# Reshaping a nanobody against an antibiotic biosynthesis monooxygenase

The target is an antibiotic biosynthesis monooxygenase from Actinomycetes: MPHVLVHQRISEFRRWKEVFDRLGPARAAASCRSTAVFRNREDLHEVVVLFDFDDLARARQHMGSAELRQAWQDAGVTDPGTRSVLDAVEARR

The starting binder is a nanobody (VHH): QLQLVESGGGLVQAGGSMRLSCAASRNIDAYVVGWHRQAPGKQRELVAKIFFGNTKYADSVKGRFTISRDNTKNTVYLQMNSLKVEDTAVYYCAARDFFGDETYWGQGTQVTVSS

Predicted complex (target, then binder):
């Protein structure tokens, strides 16, 4: 089951988060089961998101959609940043 | 496959202006599109990039070069003003899709600035 780690640059967190939350149903339809959202303490214009997708191909389809492309503009994404596709090895509490 | 075709290069006198075009074979609205250049004997370097309305420039070209896009034509432009001999290079268009992992490159266009 792939995880996707994303680092993005954004103009303002409240604006970005509002749009991010609004896209929850669309992500779920694209097989996203969960998200974890982080902010860089030393660079408040950076957000980090860990996504858990069941189907990376459906995630790619969603990410290429006109809806998401418009959402990046609405959210104030200034650089889409980097993406890593990860396999889970271990999660401990 | 995404194809990128550069045009607009050639010979220009120092102090002159030139506009490069990068035509994409399909929609690139959500791609990060950039111009890179490689002078003889040097490494390829980023010149400018654009993502939606957000632009970034190498220090060596700030104030002289402007990147822009026309989404109706799937085309990205590099306006180069106040050209210097050191701007002589092959200029490459590059586009990177967020989920695609790949950077697509054009074939390059020669820009030669004569003194």
């Amino acid at each position: 089951m792939p995880h996707v780690l994303v680092h993005q640059r954004i103009s303002e967190f409240r604006r970005w988060k509002e749009v991010f939350d609004r896209l929850g149903p669309a992500r779920a339809a694209a097989s996203c089961r969960s998200t974890a959202v982080f902010r860089n303490r030393e660079d408040l214009h950076e957000v980090v998101v860990l996504f858990d997708f069941d189907d990376l191909a459906r995630a790619r389809q969603h990410m290429g959609s006109a809806e998401l492309r418009q959402a990046w503009q609405d959210a104030g994404v200034t650089d889409p940043g980097t993406r890593s596709v990860l396999d889970a090895v271990e999660a401990r509490r | 496959q995404l194809q990128l075709v550069e045009s607009g290069g050639g010979l220009v006198q120092a102090g002159g202006s030139m506009r490069l075009s990068c035509a994409a074979s399909r929609n690139i609205d959500a791609y990060v599109v950039g111009w890179h250049r490689q002078a003889p004997g040097k490494q390829r370097e980023l010149v400018a990039k654009i993502f939606f309305g957000n632009t970034k420039y190498a220090d060596s070209v700030k104030g002289r070069f402007t990147i822009s896009r026309d989404n109706t034509k799937n085309t990205v432009y590099l306006q180069m003003n106040s050209l210097k001999v050191e701007d002589t290079a092959v200029y490459y268009c590059a586009a990177r899709d967020f989920f695609g992992d790949e950077t697509y490159w054009g074939q390059g266009t020669q820009v030669t600035v004569s003194s």

The site combines a helical patch of the target, including Met63, Arg69, Trp72 and Gln73, with a loop from Gly76 to Gly81 that leads into a strand at Thr82 and Arg83. Of the nanobody's binding loops, CDR1 meets the site with Ala30 and Val32, CDR2 with Lys49, Phe51, Phe52 and Asn54, and CDR3 with Arg96, Phe98, Phe99 and Asp101.

Numbering runs sequentially along each chain rather than following an antibody scheme. Every replacement is in the nanobody, and each candidate is built on, and compared with, the best design so far. All structures and binding outcomes here are computed, and none comes from an experiment.

## 1. Phe51Met

Phe51Met is predicted to diminish binding. The original ring nestles among the target's Trp72 and loop residues Val77 to Pro80. A flexible methionine may fill that space less well, although the candidate cannot be placed reliably on the target.

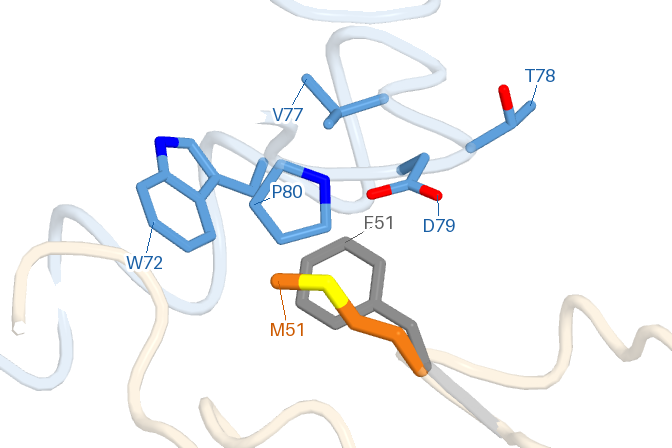
Phe51Met laid onto the earlier pose, with the old side chain gray, the new one orange, and target residues Trp72 and Val77 to Pro80 blue. Each close-up shows one of several predicted models, with close polar atoms joined by dashes; the text follows the consensus of the predictions, so the two can differ.

## 2. Val32Leu + Phe51Tyr

Val32Leu + Phe51Tyr ranks higher, and both replacements are kept. Leucine preserves valine's contact with target Pro80, while tyrosine retains the old ring's partners except Thr78. Nanobody Phe99 also reaches target Ala59. Fuller packing around the proline could explain the gain, but neither replacement is tested alone.

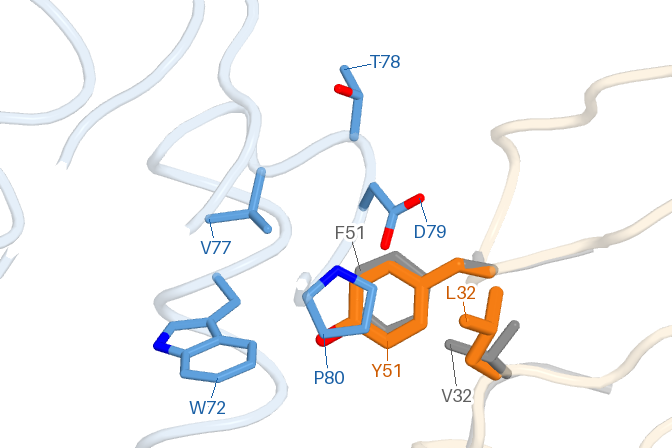
Val32Leu + Phe51Tyr beside target Trp72 and Val77 to Pro80.

## 3. Arg96Gln + Asp97Asn

With Arg96Gln + Asp97Asn, predicted binding is weaker. Arg96 donates a hydrogen bond to the backbone of target Gly81, whereas Asp97 only grazes target Arg83. The shorter glutamine might not reach that backbone, but the new pose is uncertain and either replacement could be responsible.

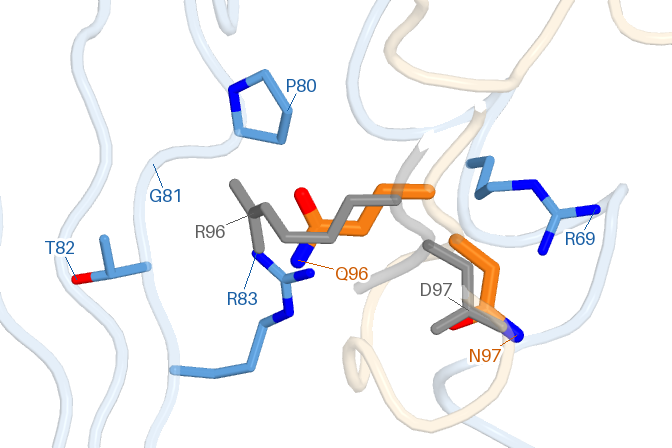
Arg96Gln + Asp97Asn with target Arg69 and Pro80 to Arg83.

## 4. Asn54Tyr

Asn54Tyr ranks far lower. The asparagine hydrogen-bonds to the backbone of target Val77 and rests against Thr78. In this version of the nanobody, a bulky ring may forfeit that bond without finding a good fit, though no dependable pose emerges to show it.

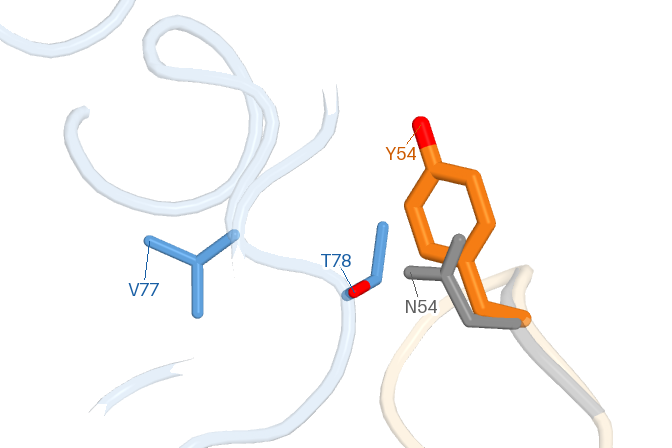
Asn54Tyr laid onto the earlier pose, next to target Val77 and Thr78.

## 5. Asn54Leu + Phe98Ile + Phe99Asp

Asn54Leu + Phe98Ile + Phe99Asp is predicted to diminish binding sharply. Beforehand, Phe98 lies against target Val6, Trp72 and Arg83, and Phe99 against target Ala59, Arg60, Met63 and Arg83. Losing both rings along with Asn54's hydrogen-bonding amide plausibly removes too much of the interface, and the candidate has no well-defined placement.

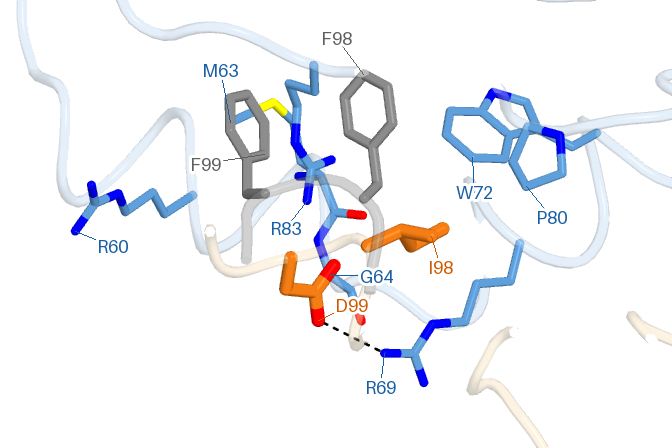
Phe98Ile + Phe99Asp among target residues including Arg60, Met63, Trp72 and Arg83.

## 6. Gly53Glu + Phe98Trp + Asp101Asn

For Gly53Glu + Phe98Trp + Asp101Asn, predicted binding is stronger, and all three carry forward. Tryptophan keeps the phenylalanine's neighbours and adds target Pro80 and Thr82. A hydrogen bond to the Pro80 backbone takes the place of one to Arg83.

Glu53 brushes target Gln73, where glycine had no lasting contact, and Asn101 gives up the aspartate's salt bridge to target Arg60. The larger ring is a plausible source of the gain, but this candidate does not isolate it.

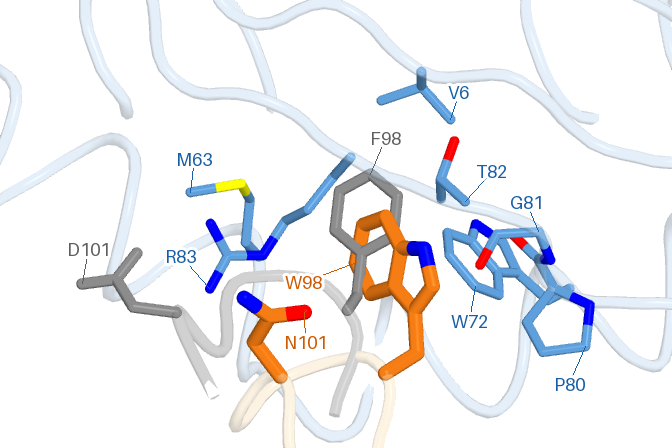
Phe98Trp + Asp101Asn with target Val6, Met63, Trp72 and Pro80 to Arg83.

## 7. Asn54Tyr

Asn54Tyr is predicted to boost binding and is kept. The asparagine's hydrogen bond to target Val77 gives way to ring packing against Val77 and Thr78. The same replacement ranks far lower in candidate 4, so its value depends on the surrounding sequence. Perhaps the intervening replacements seat the loops in a way that accommodates the ring.

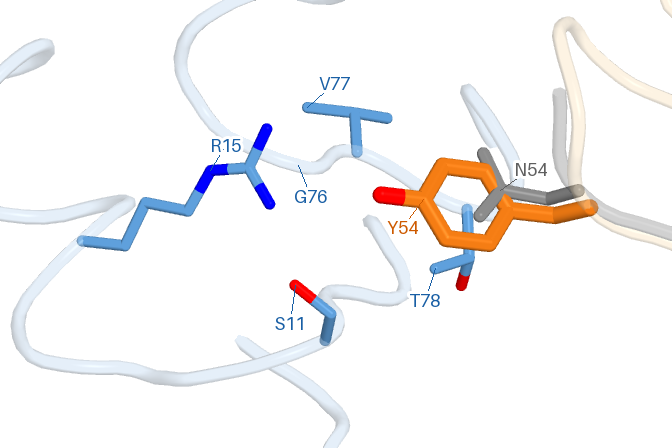
Asn54Tyr near target Ser11, Arg15 and Gly76 to Thr78.

## 8. Ala30Gly + Tyr54Leu + Gly100His

Ala30Gly + Tyr54Leu + Gly100His ranks much lower. The nanobody adopts a different pose, in which Leu54 meets target Trp72, Asp79 and Pro80 as well as Val77 and Thr78. Gly30 loses alanine's contact with target Arg69, and His100 finds no stable partner. Extra contacts at one position apparently cannot make up for the rearranged interface.

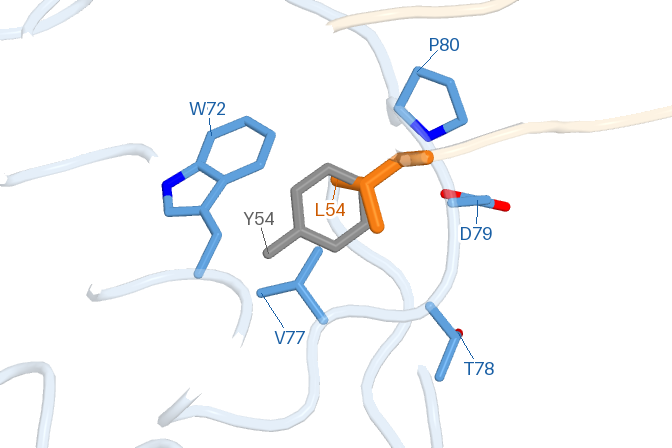
Tyr54Leu with target Trp72 and Val77 to Pro80, the old binder laid onto the new pose.

## 9. Phe52Lys + Phe99Glu

With Phe52Lys + Phe99Glu, predicted binding is much weaker. Lys52 only skims target Gln73, which the ring leaned on. Glu99 keeps the backbone hydrogen bond to target Arg83 but trades Met63, Leu68, Arg69 and Trp72 for Gly64. Charged side chains seem ill suited to this largely nonpolar packing, even though nanobody Asn101 gains a hydrogen bond to target Arg83.

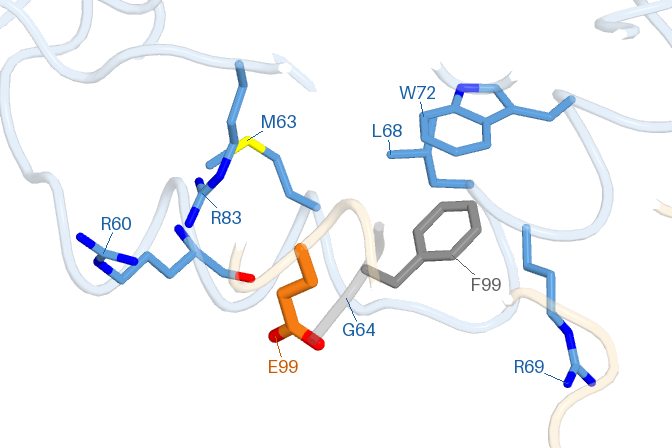
Phe99Glu amid target residues including Met63, Gly64, Leu68, Trp72 and Arg83.

## 10. Phe99Tyr + Gly100Ser

Phe99Tyr + Gly100Ser ranks higher and becomes the best design so far. Tyr99 holds on to target Met63 and the backbone bond to Arg83, while shifting from Leu68, Arg69 and Trp72 toward Arg60 and Gly64. Ser100, like glycine, hardly meets target Arg83. The hydroxyl-bearing ring may suit its more polar surroundings, or serine may steady the loop.

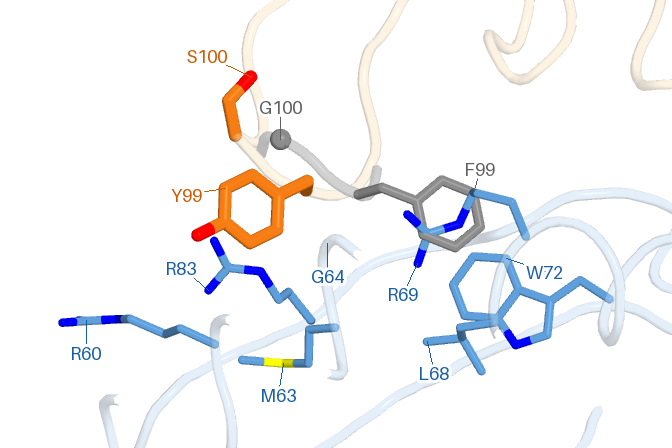
Phe99Tyr + Gly100Ser with target residues including Arg60, Met63, Gly64 and Arg83.

## 11. Ala30Gly + Tyr51Phe + Thr103Tyr

Ala30Gly + Tyr51Phe + Thr103Tyr is predicted to diminish binding. Phe51 keeps target Val77, Thr78 and Pro80 and adds Trp72, while position 103 stays off the interface. Without alanine's methyl group, position 30 only glances off target Arg69 and Trp72. That loss, or glycine's flexibility, may account for the drop.

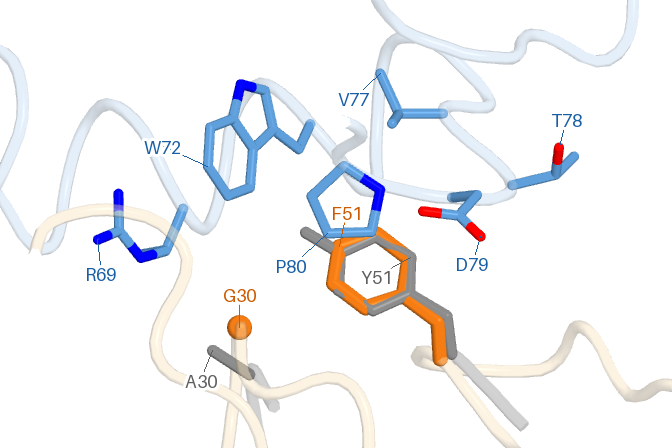
Ala30Gly + Tyr51Phe beside target Arg69, Trp72 and Val77 to Pro80.

## 12. Trp98Phe

Trp98Phe makes predicted binding far weaker. Phenylalanine reaches most of the same target residues, but it loses Arg69 and the hydrogen bond to the Pro80 backbone. This single replacement isolates the tryptophan's importance, which probably comes from its broader ring, its NH donor, or both.

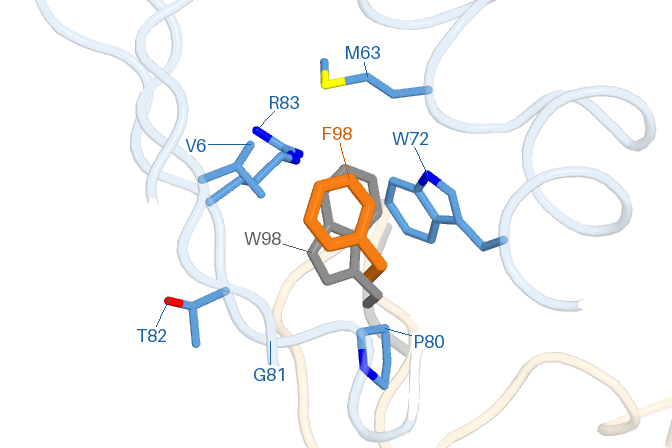
Trp98Phe with target Val6, Met63, Trp72 and Pro80 to Arg83.

## 13. Tyr51Val + Tyr54His + Asn101Glu

Tyr51Val + Tyr54His + Asn101Glu ranks far lower. Together the tyrosines cover target Gly76, Val77, Thr78 and Pro80, and Tyr54 hydrogen-bonds to target Arg15, while Asn101 makes only marginal contact. Smaller side chains probably leave the target loop poorly covered, but no trustworthy pose is available to confirm it.

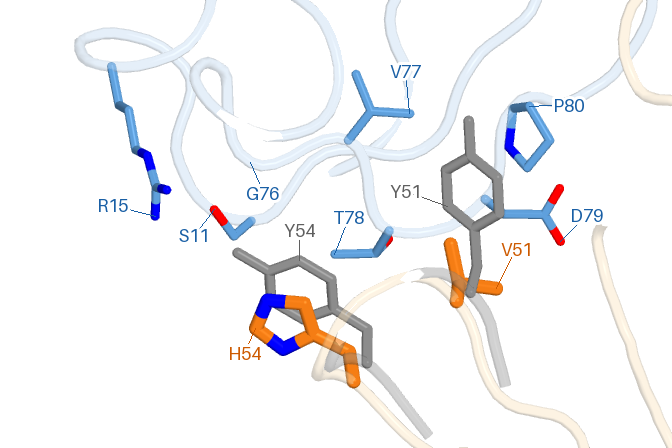
Tyr51Val + Tyr54His laid onto the earlier pose, near target Ser11, Arg15 and Gly76 to Pro80.

## 14. Trp98Phe + Tyr99Phe

Trp98Phe + Tyr99Phe is predicted to diminish binding greatly. It removes the indole that spans the target's helical patch and Pro80, along with the hydroxyl of the ring beside target Arg60. The new placement is unresolved. Given candidate 12, losing tryptophan could be explanation enough.

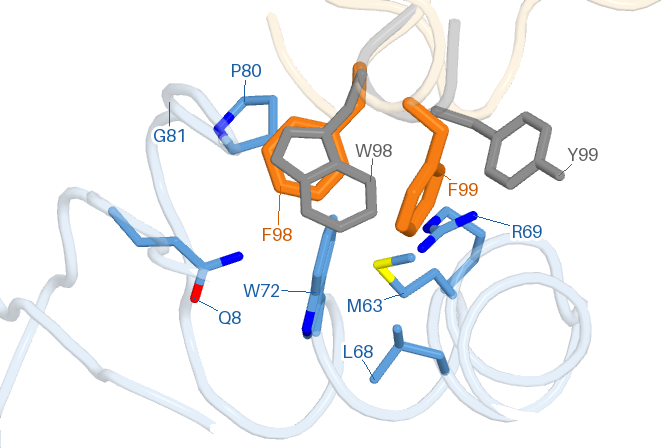
Trp98Phe + Tyr99Phe laid onto the earlier pose, with target residues including Met63, Arg69, Trp72 and Pro80.

## 15. Tyr51Phe + Asp97Pro + Thr103Tyr

With Tyr51Phe + Asp97Pro + Thr103Tyr, predicted binding is stronger, and all three are kept. Phe51 adds target Asp79 to the tyrosine's contacts, while positions 97 and 103 have no steady partner before or after. Nanobody Trp98 leaves target Val6 and Pro80, hydrogen bond included, for Gly64 and Leu68, and nanobody Arg96 settles against target Pro80.

Candidate 11 shares two of these replacements, so the difference lies in keeping Ala30, adding Pro97, or both. Proline may help indirectly by restricting the shape of CDR3.

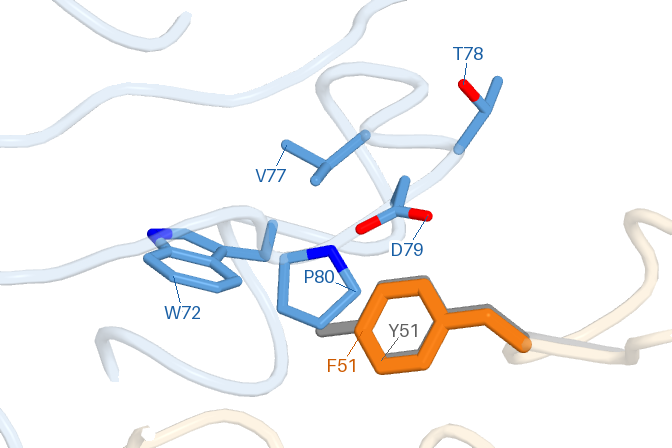
Tyr51Phe next to target Trp72 and Val77 to Pro80.

## 16. Phe52Lys

Phe52Lys ranks much lower. Lysine still lies against target Gln73 but loses the ring's contact with Trp72. Nanobody Phe51, Tyr54 and Arg96 each shed some packing, and Arg96 ends up near the like charge of target Arg83. The phenylalanine seems to help seat the wider interface, which also fits candidate 9.

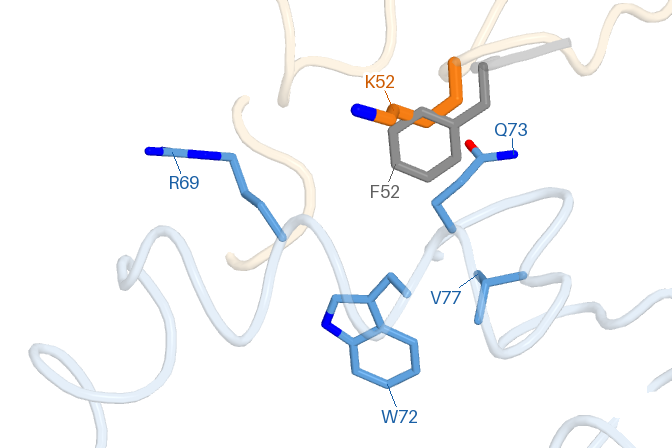
Phe52Lys with target Arg69, Trp72, Gln73 and Val77.

## What this target wants from a binder

The best design overall is candidate 15, which ranks far higher than the start and has a confidently predicted interface: QLQLVESGGGLVQAGGSMRLSCAASRNIDAYLVGWHRQAPGKQRELVAKIFFEYTKYADSVKGRFTISRDNTKNTVYLQMNSLKVEDTAVYYCAARPWYSNEYYWGQGTQVTVSS

It carries Val32Leu + Gly53Glu + Asn54Tyr + Asp97Pro + Phe98Trp + Phe99Tyr + Gly100Ser + Asp101Asn + Thr103Tyr, with position 51 back at phenylalanine.

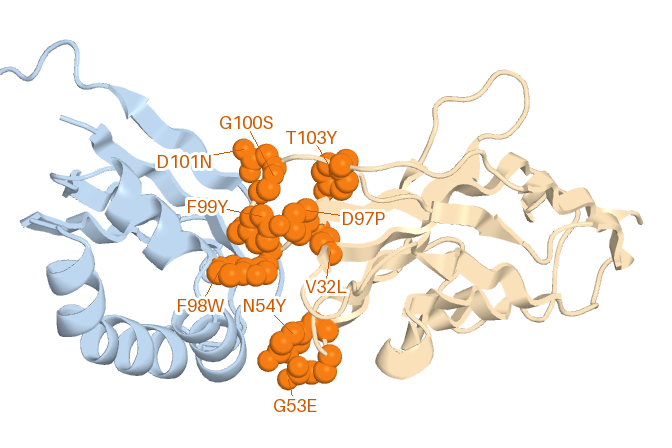
The final complex, with the target pale blue, the nanobody pale orange, and side chains that differ from the start as orange spheres.

The predictions favor an interface built on aromatic rings. Single replacements give the clearest support to nanobody Trp98, on the target's helical patch, and Phe52, against target Trp72 and Gln73. The target loop is best covered by phenylalanine or tyrosine at position 51 and by tyrosine at 54, although the latter helps only after the changes at 53, 98 and 101. Position 99 also does best as an aromatic residue, with its backbone bonded to target Arg83.

Around those rings, the favored design has polar anchors: Lys49 forms a salt bridge with target Asp79, and Arg96 and Asn101 hydrogen-bond to the backbones of target Gly81 and Arg83. Nonpolar Ala30 and Leu32 rest against target Arg69 and Pro80, respectively.

The predictions argue against shrinking Trp98, removing the ring at 51 or putting lysine at 52. Acidic residues at 99 and glycine at 30 also look unfavorable, though they appear only alongside other replacements.